The target is the Microcin J25-processing protein McjB C-terminal domain-containing protein from Pseudomonas.

Target sequence: MNRDELMNLFDPMQEAELECDGFSRVVASVLIEKGLKPTLMAGTLTIRDRSVQPHFWVTFDGWTIDYQVRRWLGNEPWIPHGVFHQSDTEAVYAGTEVAAYVIPTGIRTLMLMSTKDLISQSQG

Starting binder: MSEELEKARDKVLSLLEKIRKPKYSEEEKEKAVKELKRVLQEAVNKGPAEPMEEDEAFKLILQ

A model of the two together, with the target as the first chain:
Amino acid sequence: MNRDELMNLFDPMQEAELECDGFSRVVASVLIEKGLKPTLMAGTLTIRDRSVQPHFWVTFDGWTIDYQVRRWLGNEPWIPHGVFHQSDTEAVYAGTEVAAYVIPTGIRTLMLMSTKDLISQSQG
Amino acid sequence: MSEELEKARDKVLSLLEKIRKPKYSEEEKEKAVKELKRVLQEAVNKGPAEPMEEDEAFKLILQ
């Protein structure tokens, strides 16, 4: 998958209101279900003098997938977001691989639905 | 971890019932959604090393 395809999959997931660990686990689950081999990572993210630990992210095919950076480290232009090459950014990721697995579809659906969708879908 | 998911299932079903009933205010439903998201993420974080099977009650509630 190329960057545009990854962004198309995961940009909408920003509406899910998940923590970085839950988000990264769903990202890994989606890629595994497609027959791909992502790496789920846990560790420390550092950009300049700012850091967050524990932090979770996914790597796949040289891409870093992390939609939670700005939540923790700010919104300045040099703070990356989404799908990017780590080497194109000032972000330093240090961590270890964590086991990933396919999340059952019903659970994943609930995790990915926005608050609005959950409440409005209950209108029946 | 199926034990953790089983405990989470009962909480999830309770929260979904709350979200679906018209007698609860929008604010109360929003709180229930936040708790639902928290419970699901905790259960998934503690899930087993092997694939989990989906509960049929879960699927019926989602549909």

Every structure and every effect on binding described here comes from computation, and none has been measured.

## Mutant 1: Pro48→Asp

Pro48→Asp, in the binder's third helix, gives a large predicted gain over the starting design. The proline only grazes target Tyr101, and the aspartate has no stable partner. Nearby, however, binder Ala49 now rests against target Pro104 and Ile107, and binder Met52 also reaches Ile107. Replacing the rigid proline may let this helix settle closer. This mutant becomes the current lead.

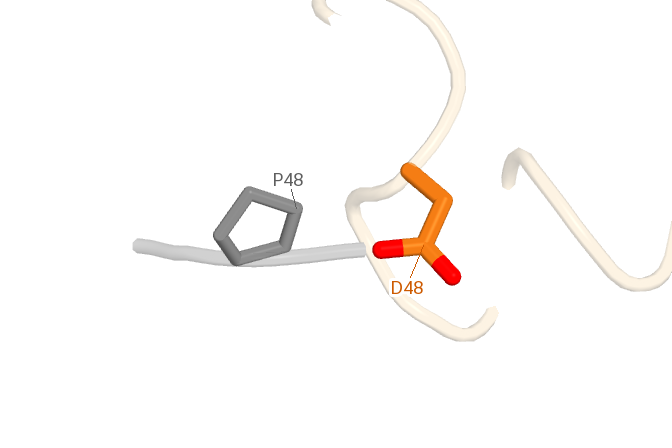
Pro48→Asp, with the old binder overlaid on the new pose, the old side chain gray and the new one orange; target residues, otherwise blue, are too distant to appear. Dashes in these pictures mark polar contacts in a single prediction; a bond that most other predictions lack is treated as absent in the text.

## Mutant 2: Glu53→Val

Predicted affinity falls with Glu53→Val. This third-helix glutamate lies against target Pro104 and Gly106 and hydrogen-bonds to the backbone of Gly106 and Ile107. Those two sit near the start of a target helix, where exposed amides suit a carboxylate. Valine touches Pro104 and Ile107 but cannot make these bonds, and binder Met52 loses Ile107. Glu53 stays.

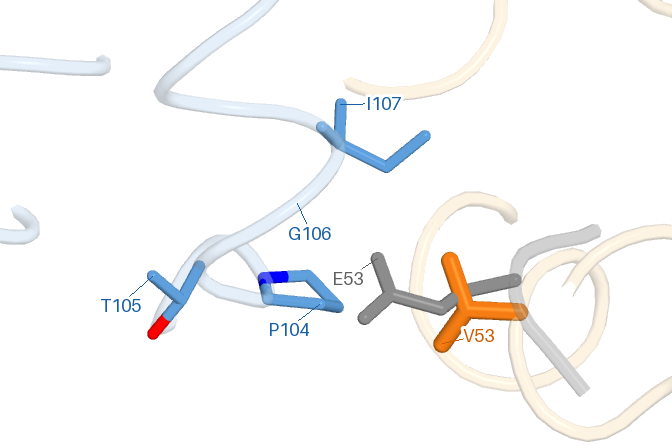
Glu53→Val beside target Pro104, Thr105, Gly106 and Ile107.

## Mutant 3: Asn45→Ser

Asn45→Ser, in the second helix, is predicted to boost binding. Asparagine hydrogen-bonds to target Asp21 and Arg25, whereas the smaller serine only brushes these and Tyr101 in this model. The contacts do not explain the gain, but Ser45 joins the current lead.

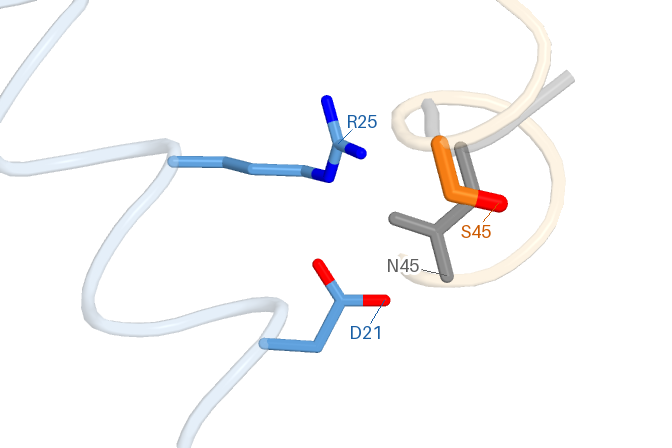
Asn45→Ser with target Asp21 and Arg25.

## Mutant 4: Leu40→Pro

Leu40→Pro brings a large predicted loss. Both side chains meet target Ile107, Leu110 and Met111, but proline lacks the amide hydrogen a helix needs and probably strains the second helix. Other contacts shift: binder Lys29 loses target Ile119, and binder Gln41 loses target Gly22. New ones, including a salt bridge from binder Arg38 to target Glu19, do not compensate.

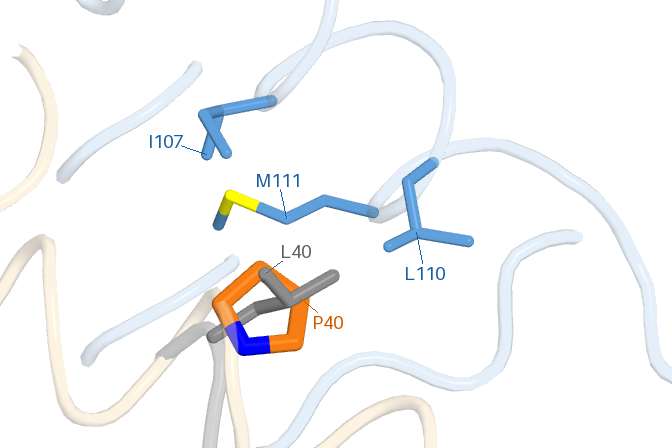
Leu40→Pro with target Ile107, Leu110 and Met111.

## Mutant 5: Leu40→Glu

With Leu40→Glu, predicted affinity falls sharply. The mutant cannot be placed reliably on the target, so its contacts are unknown. A likely cause is the cost of burying a charge in the hydrophobic patch that leucine covers. The current lead keeps Leu40.

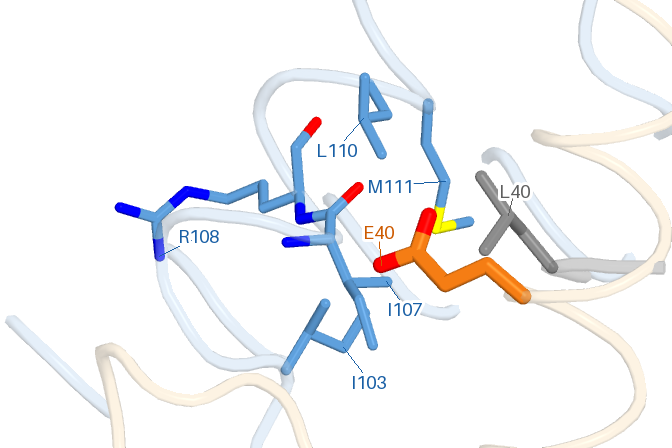
Leu40→Glu overlaid on the earlier pose, with target Ile103, Ile107, Arg108, Leu110 and Met111.

## Mutant 6: Ala49→Gly

Ala49→Gly is predicted to diminish binding greatly. Alanine fits against target Pro104 and Ile107, while glycine holds neither. Binder Glu53 also loses its packing against target Pro104 and Gly106 and its bond to Gly106. The missing methyl group and a more flexible third helix could both contribute, and Ala49 is retained.

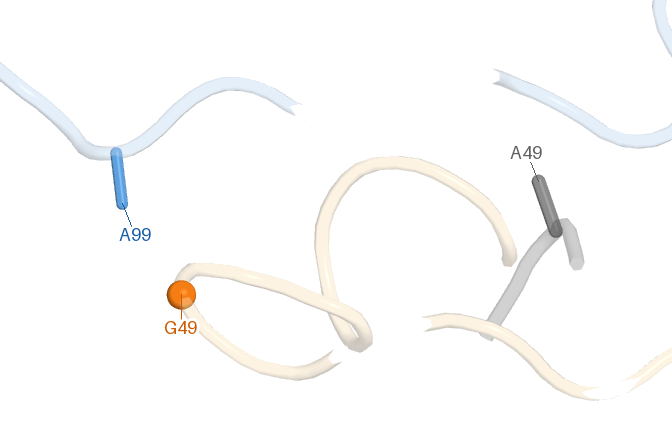
Ala49→Gly, with the old binder overlaid on the new pose and target Ala99 shown.

## Mutant 7: Phe58→Ile

Phe58→Ile, in the fourth helix, leaves predicted affinity about the same. The ring leans on target Ile107, and the shorter isoleucine makes no lasting contact, so that interaction seems dispensable here. The edit is not kept.

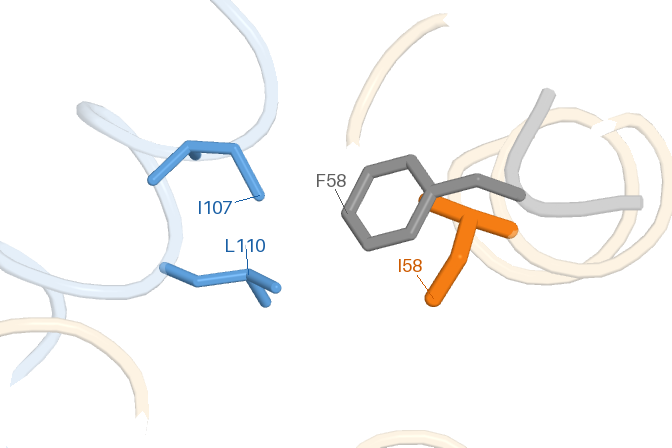
Phe58→Ile near target Ile107 and Leu110.

## Mutant 8: Pro51→Glu

Predicted affinity rises with Pro51→Glu. Neither residue has a steady partner on the target, so the contacts offer no explanation. Glutamate may simply suit the third helix better than proline does. The current lead takes on Glu51.

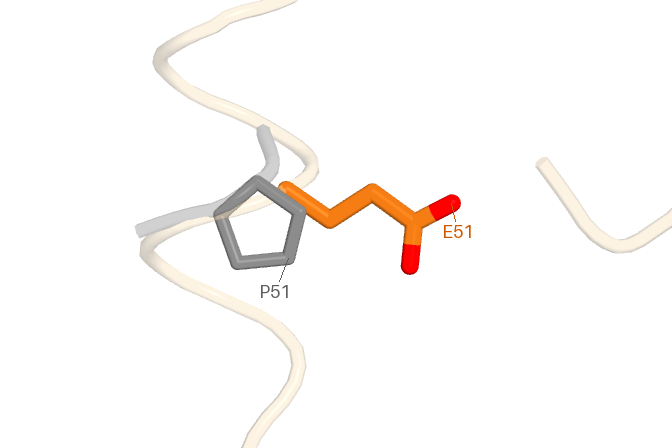
Pro51→Glu, with no target residue near enough to draw.

## Mutant 9: Ala43→Val

Ala43→Val, in the second helix, yields a predicted gain. Both residues only skim target Tyr101. Elsewhere, binder Phe58 picks up target Leu110 while binder Leu40 releases target Ile107, suggesting that the bulkier valine acts indirectly by adjusting how the binder's helices sit. Val43 is carried forward.

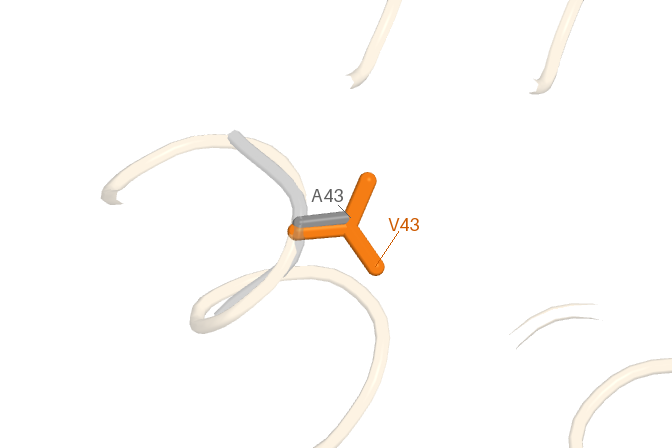
Ala43→Val, with no target residue within drawing range.

## Mutant 10: Glu30→Ser

Glu30→Ser makes little difference to predicted binding. The second-helix glutamate rests on target Thr115, while serine hardly reaches Thr115 or Ile119. That contact appears to contribute little, and the current lead stands.

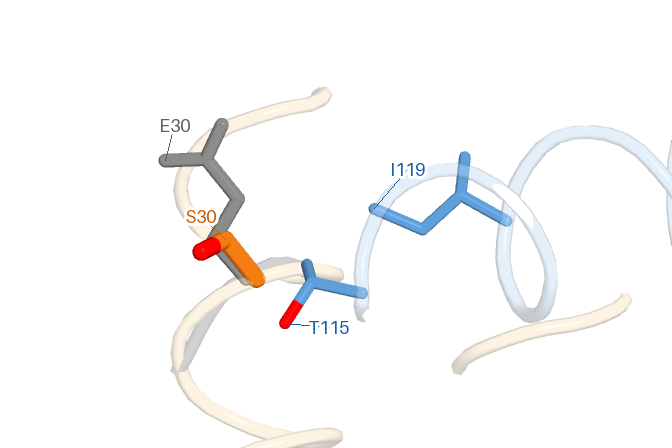
Glu30→Ser with target Thr115 and Ile119.

## Mutant 11: Leu36→Ala

A predicted loss follows Leu36→Ala. In the current lead, this second-helix leucine only grazes target Leu118. Alanine loses even that, although binder Ile19 gains contact with target Ser122. So light a touch hardly explains the loss, and leucine may instead support the binder's own core. Leu36 stays.

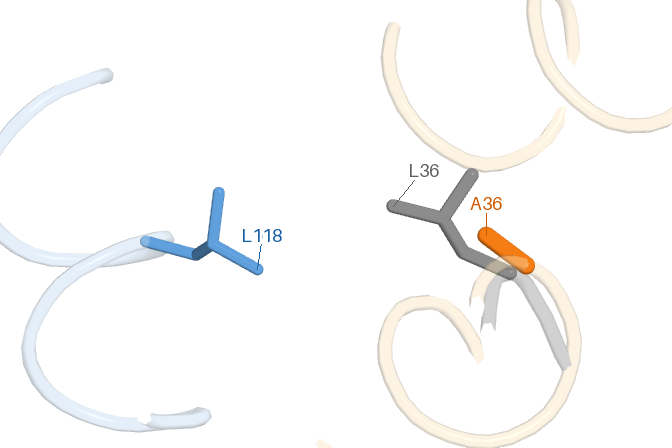
Leu36→Ala near target Leu118.

## Mutant 12: Glu30→Arg

Predicted affinity holds roughly level with Glu30→Arg. Arginine lies against target Thr115 as glutamate does. Together with the serine mutant, this suggests that neither charge nor length matters much here. The current lead keeps Glu30.

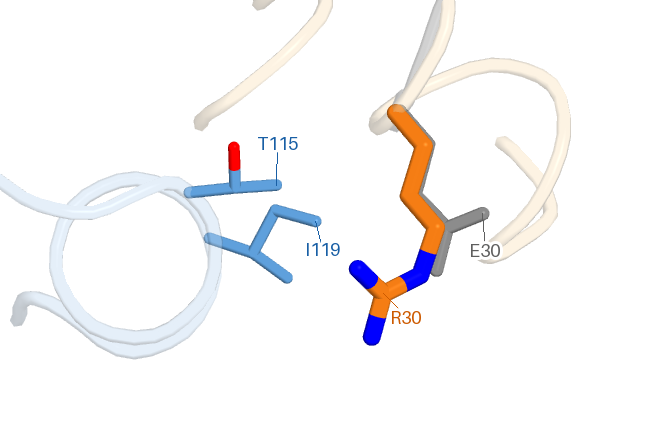
Glu30→Arg with target Thr115 and Ile119.

## Mutant 13: Glu50→Gln

Glu50→Gln, in the third helix, is predicted to be about neutral. Either side chain just brushes target Pro104, so the charge seems unimportant. Binder Leu40 and Ala49 gain contact with target Ile107 without evident benefit, and the edit is set aside.

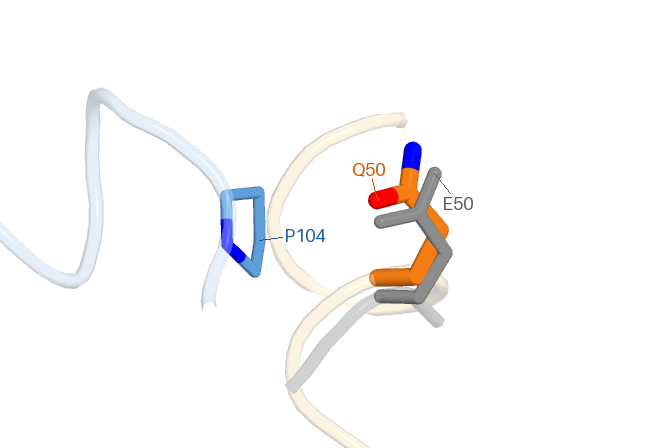
Glu50→Gln beside target Pro104.

## Mutant 14: Gly47→Met

Gly47→Met, in the loop before the third helix, causes a large predicted loss. Glycine scarcely touches target Tyr101, whereas methionine hydrogen-bonds to it through the backbone. Binder Ala49 and Met52 also move onto Tyr101, and Met52 replaces Ala49 against target Pro104. Meanwhile, hydrogen bonds present in the current lead disappear, from binder Ser45 to target Asp21 and from binder Glu53 to target Gly106. Glycine, which stays, probably permits a turn that positions both flanking helices.

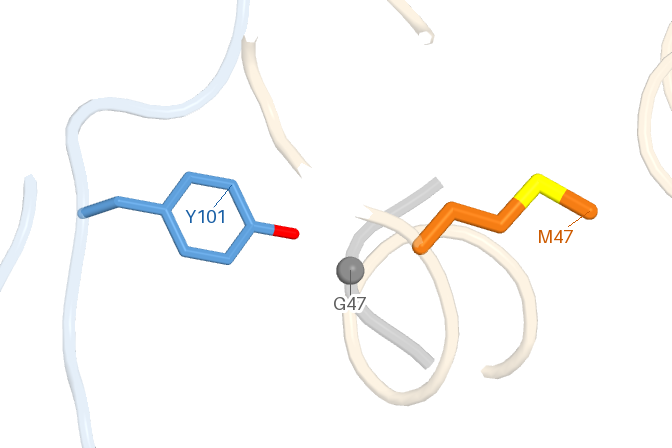
Gly47→Met with target Tyr101.

## Mutant 15: Leu16→Ile

Leu16→Ile, in the first helix, produces no appreciable change in predicted affinity. Leucine sits against target Leu110, and its branched isomer makes only glancing contact. The looser fit seems tolerated, but the edit is not adopted.

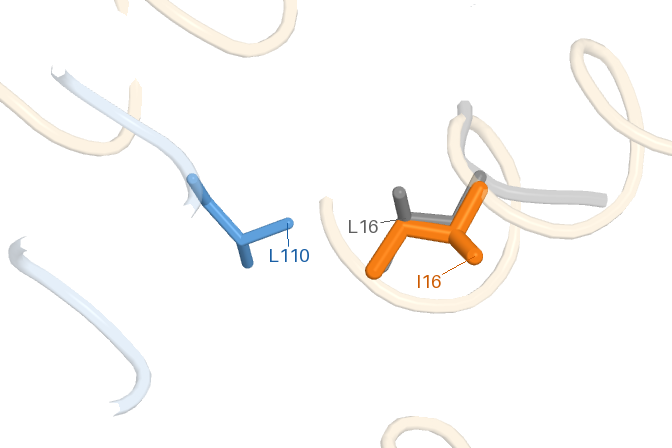
Leu16→Ile near target Leu110.

## Mutant 16: Gln41→Trp

Gln41→Trp is predicted to diminish binding severely. This second-helix glutamine fits against target Leu18 and Gly22 and hydrogen-bonds to the backbone of Glu19. Tryptophan spreads across target Leu18, Gly22, Arg25, Val26 and Met111 but gives up that bond. Binder Lys37 also loses its bond to target Ala16, and binder Val44 loses both its contact with target Arg25 and its backbone bond to Tyr101. The large ring seems to gain surface by displacing its neighbours, and Gln41 remains.

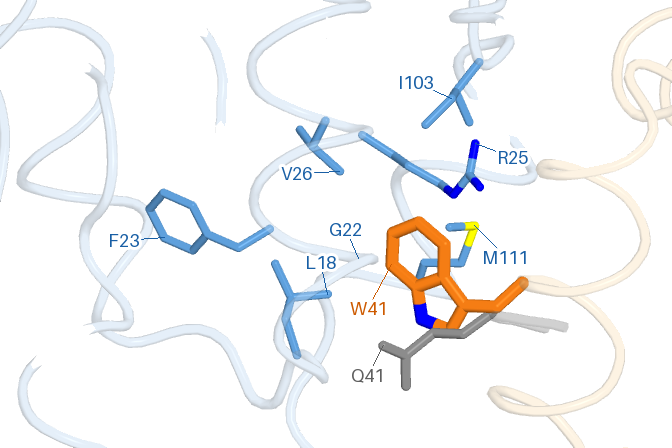
Gln41→Trp among target residues including Leu18, Gly22, Arg25, Val26 and Met111.

## Mutant 17: Leu62→Glu

Leu62→Glu, in the fourth helix, results in a predicted loss. Leucine covers target Gly106 and Leu110, while glutamate keeps only Gly106, plausibly because a carboxylate is a poor partner for Leu110. Binder Ala49 gains target Ile107 without making up the difference. Leu62 is retained.

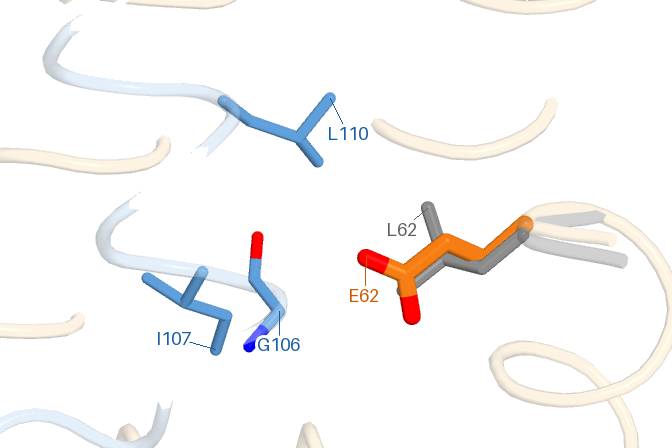
Leu62→Glu with target Gly106, Ile107 and Leu110.

## The resulting design

The best design is mutant 9, which combines Ala43→Val, Asn45→Ser, Pro48→Asp and Pro51→Glu. It shows a large predicted gain over the start, and its interface is modelled with confidence.

Final binder: MSEELEKARDKVLSLLEKIRKPKYSEEEKEKAVKELKRVLQEVVSKGDAEEMEEDEAFKLILQ

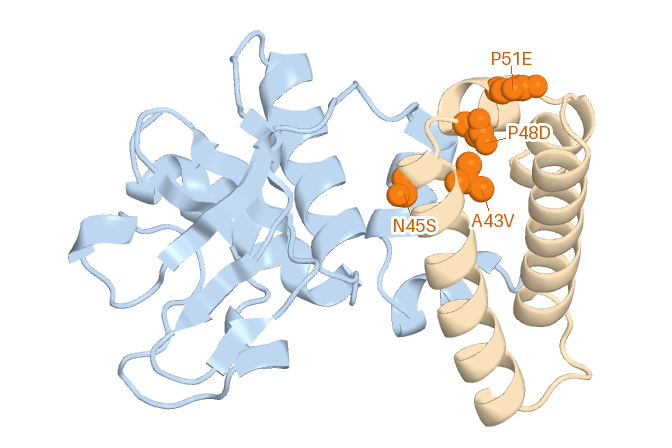
The whole final complex, with the target pale blue, the binder pale orange and the side chains that differ from the start as orange spheres.

## What this target wants

The predictions favor hydrophobic side chains against the target's Ile107, Leu110 and Met111 patch, notably binder Leu40 and Leu62, along with binder Ala49 against target Pro104. Around these, they favor polar side chains that reach the target's backbone: binder Gln41 to Glu19, and binder Glu53 to Gly106 and Ile107. Binder Lys37 bonds to the backbone of target Ala16, Met111 and Met113, and binder Val44 nestles against target Arg25, Ile103 and Met111, though neither position is tested by an edit.

The binder's own shape appears to matter too. The predictions prefer leucine at 36, valine at 43, serine at 45, glycine at 47, and the acidic replacements over proline at 48 and 51. Positions 16, 30, 50 and 58 tolerate the edits tried. The models argue against proline at 40, glutamate at 40 or 62, a bulky ring at 41, methionine at 47, valine at 53, and trimming the side chain at 36 or 49.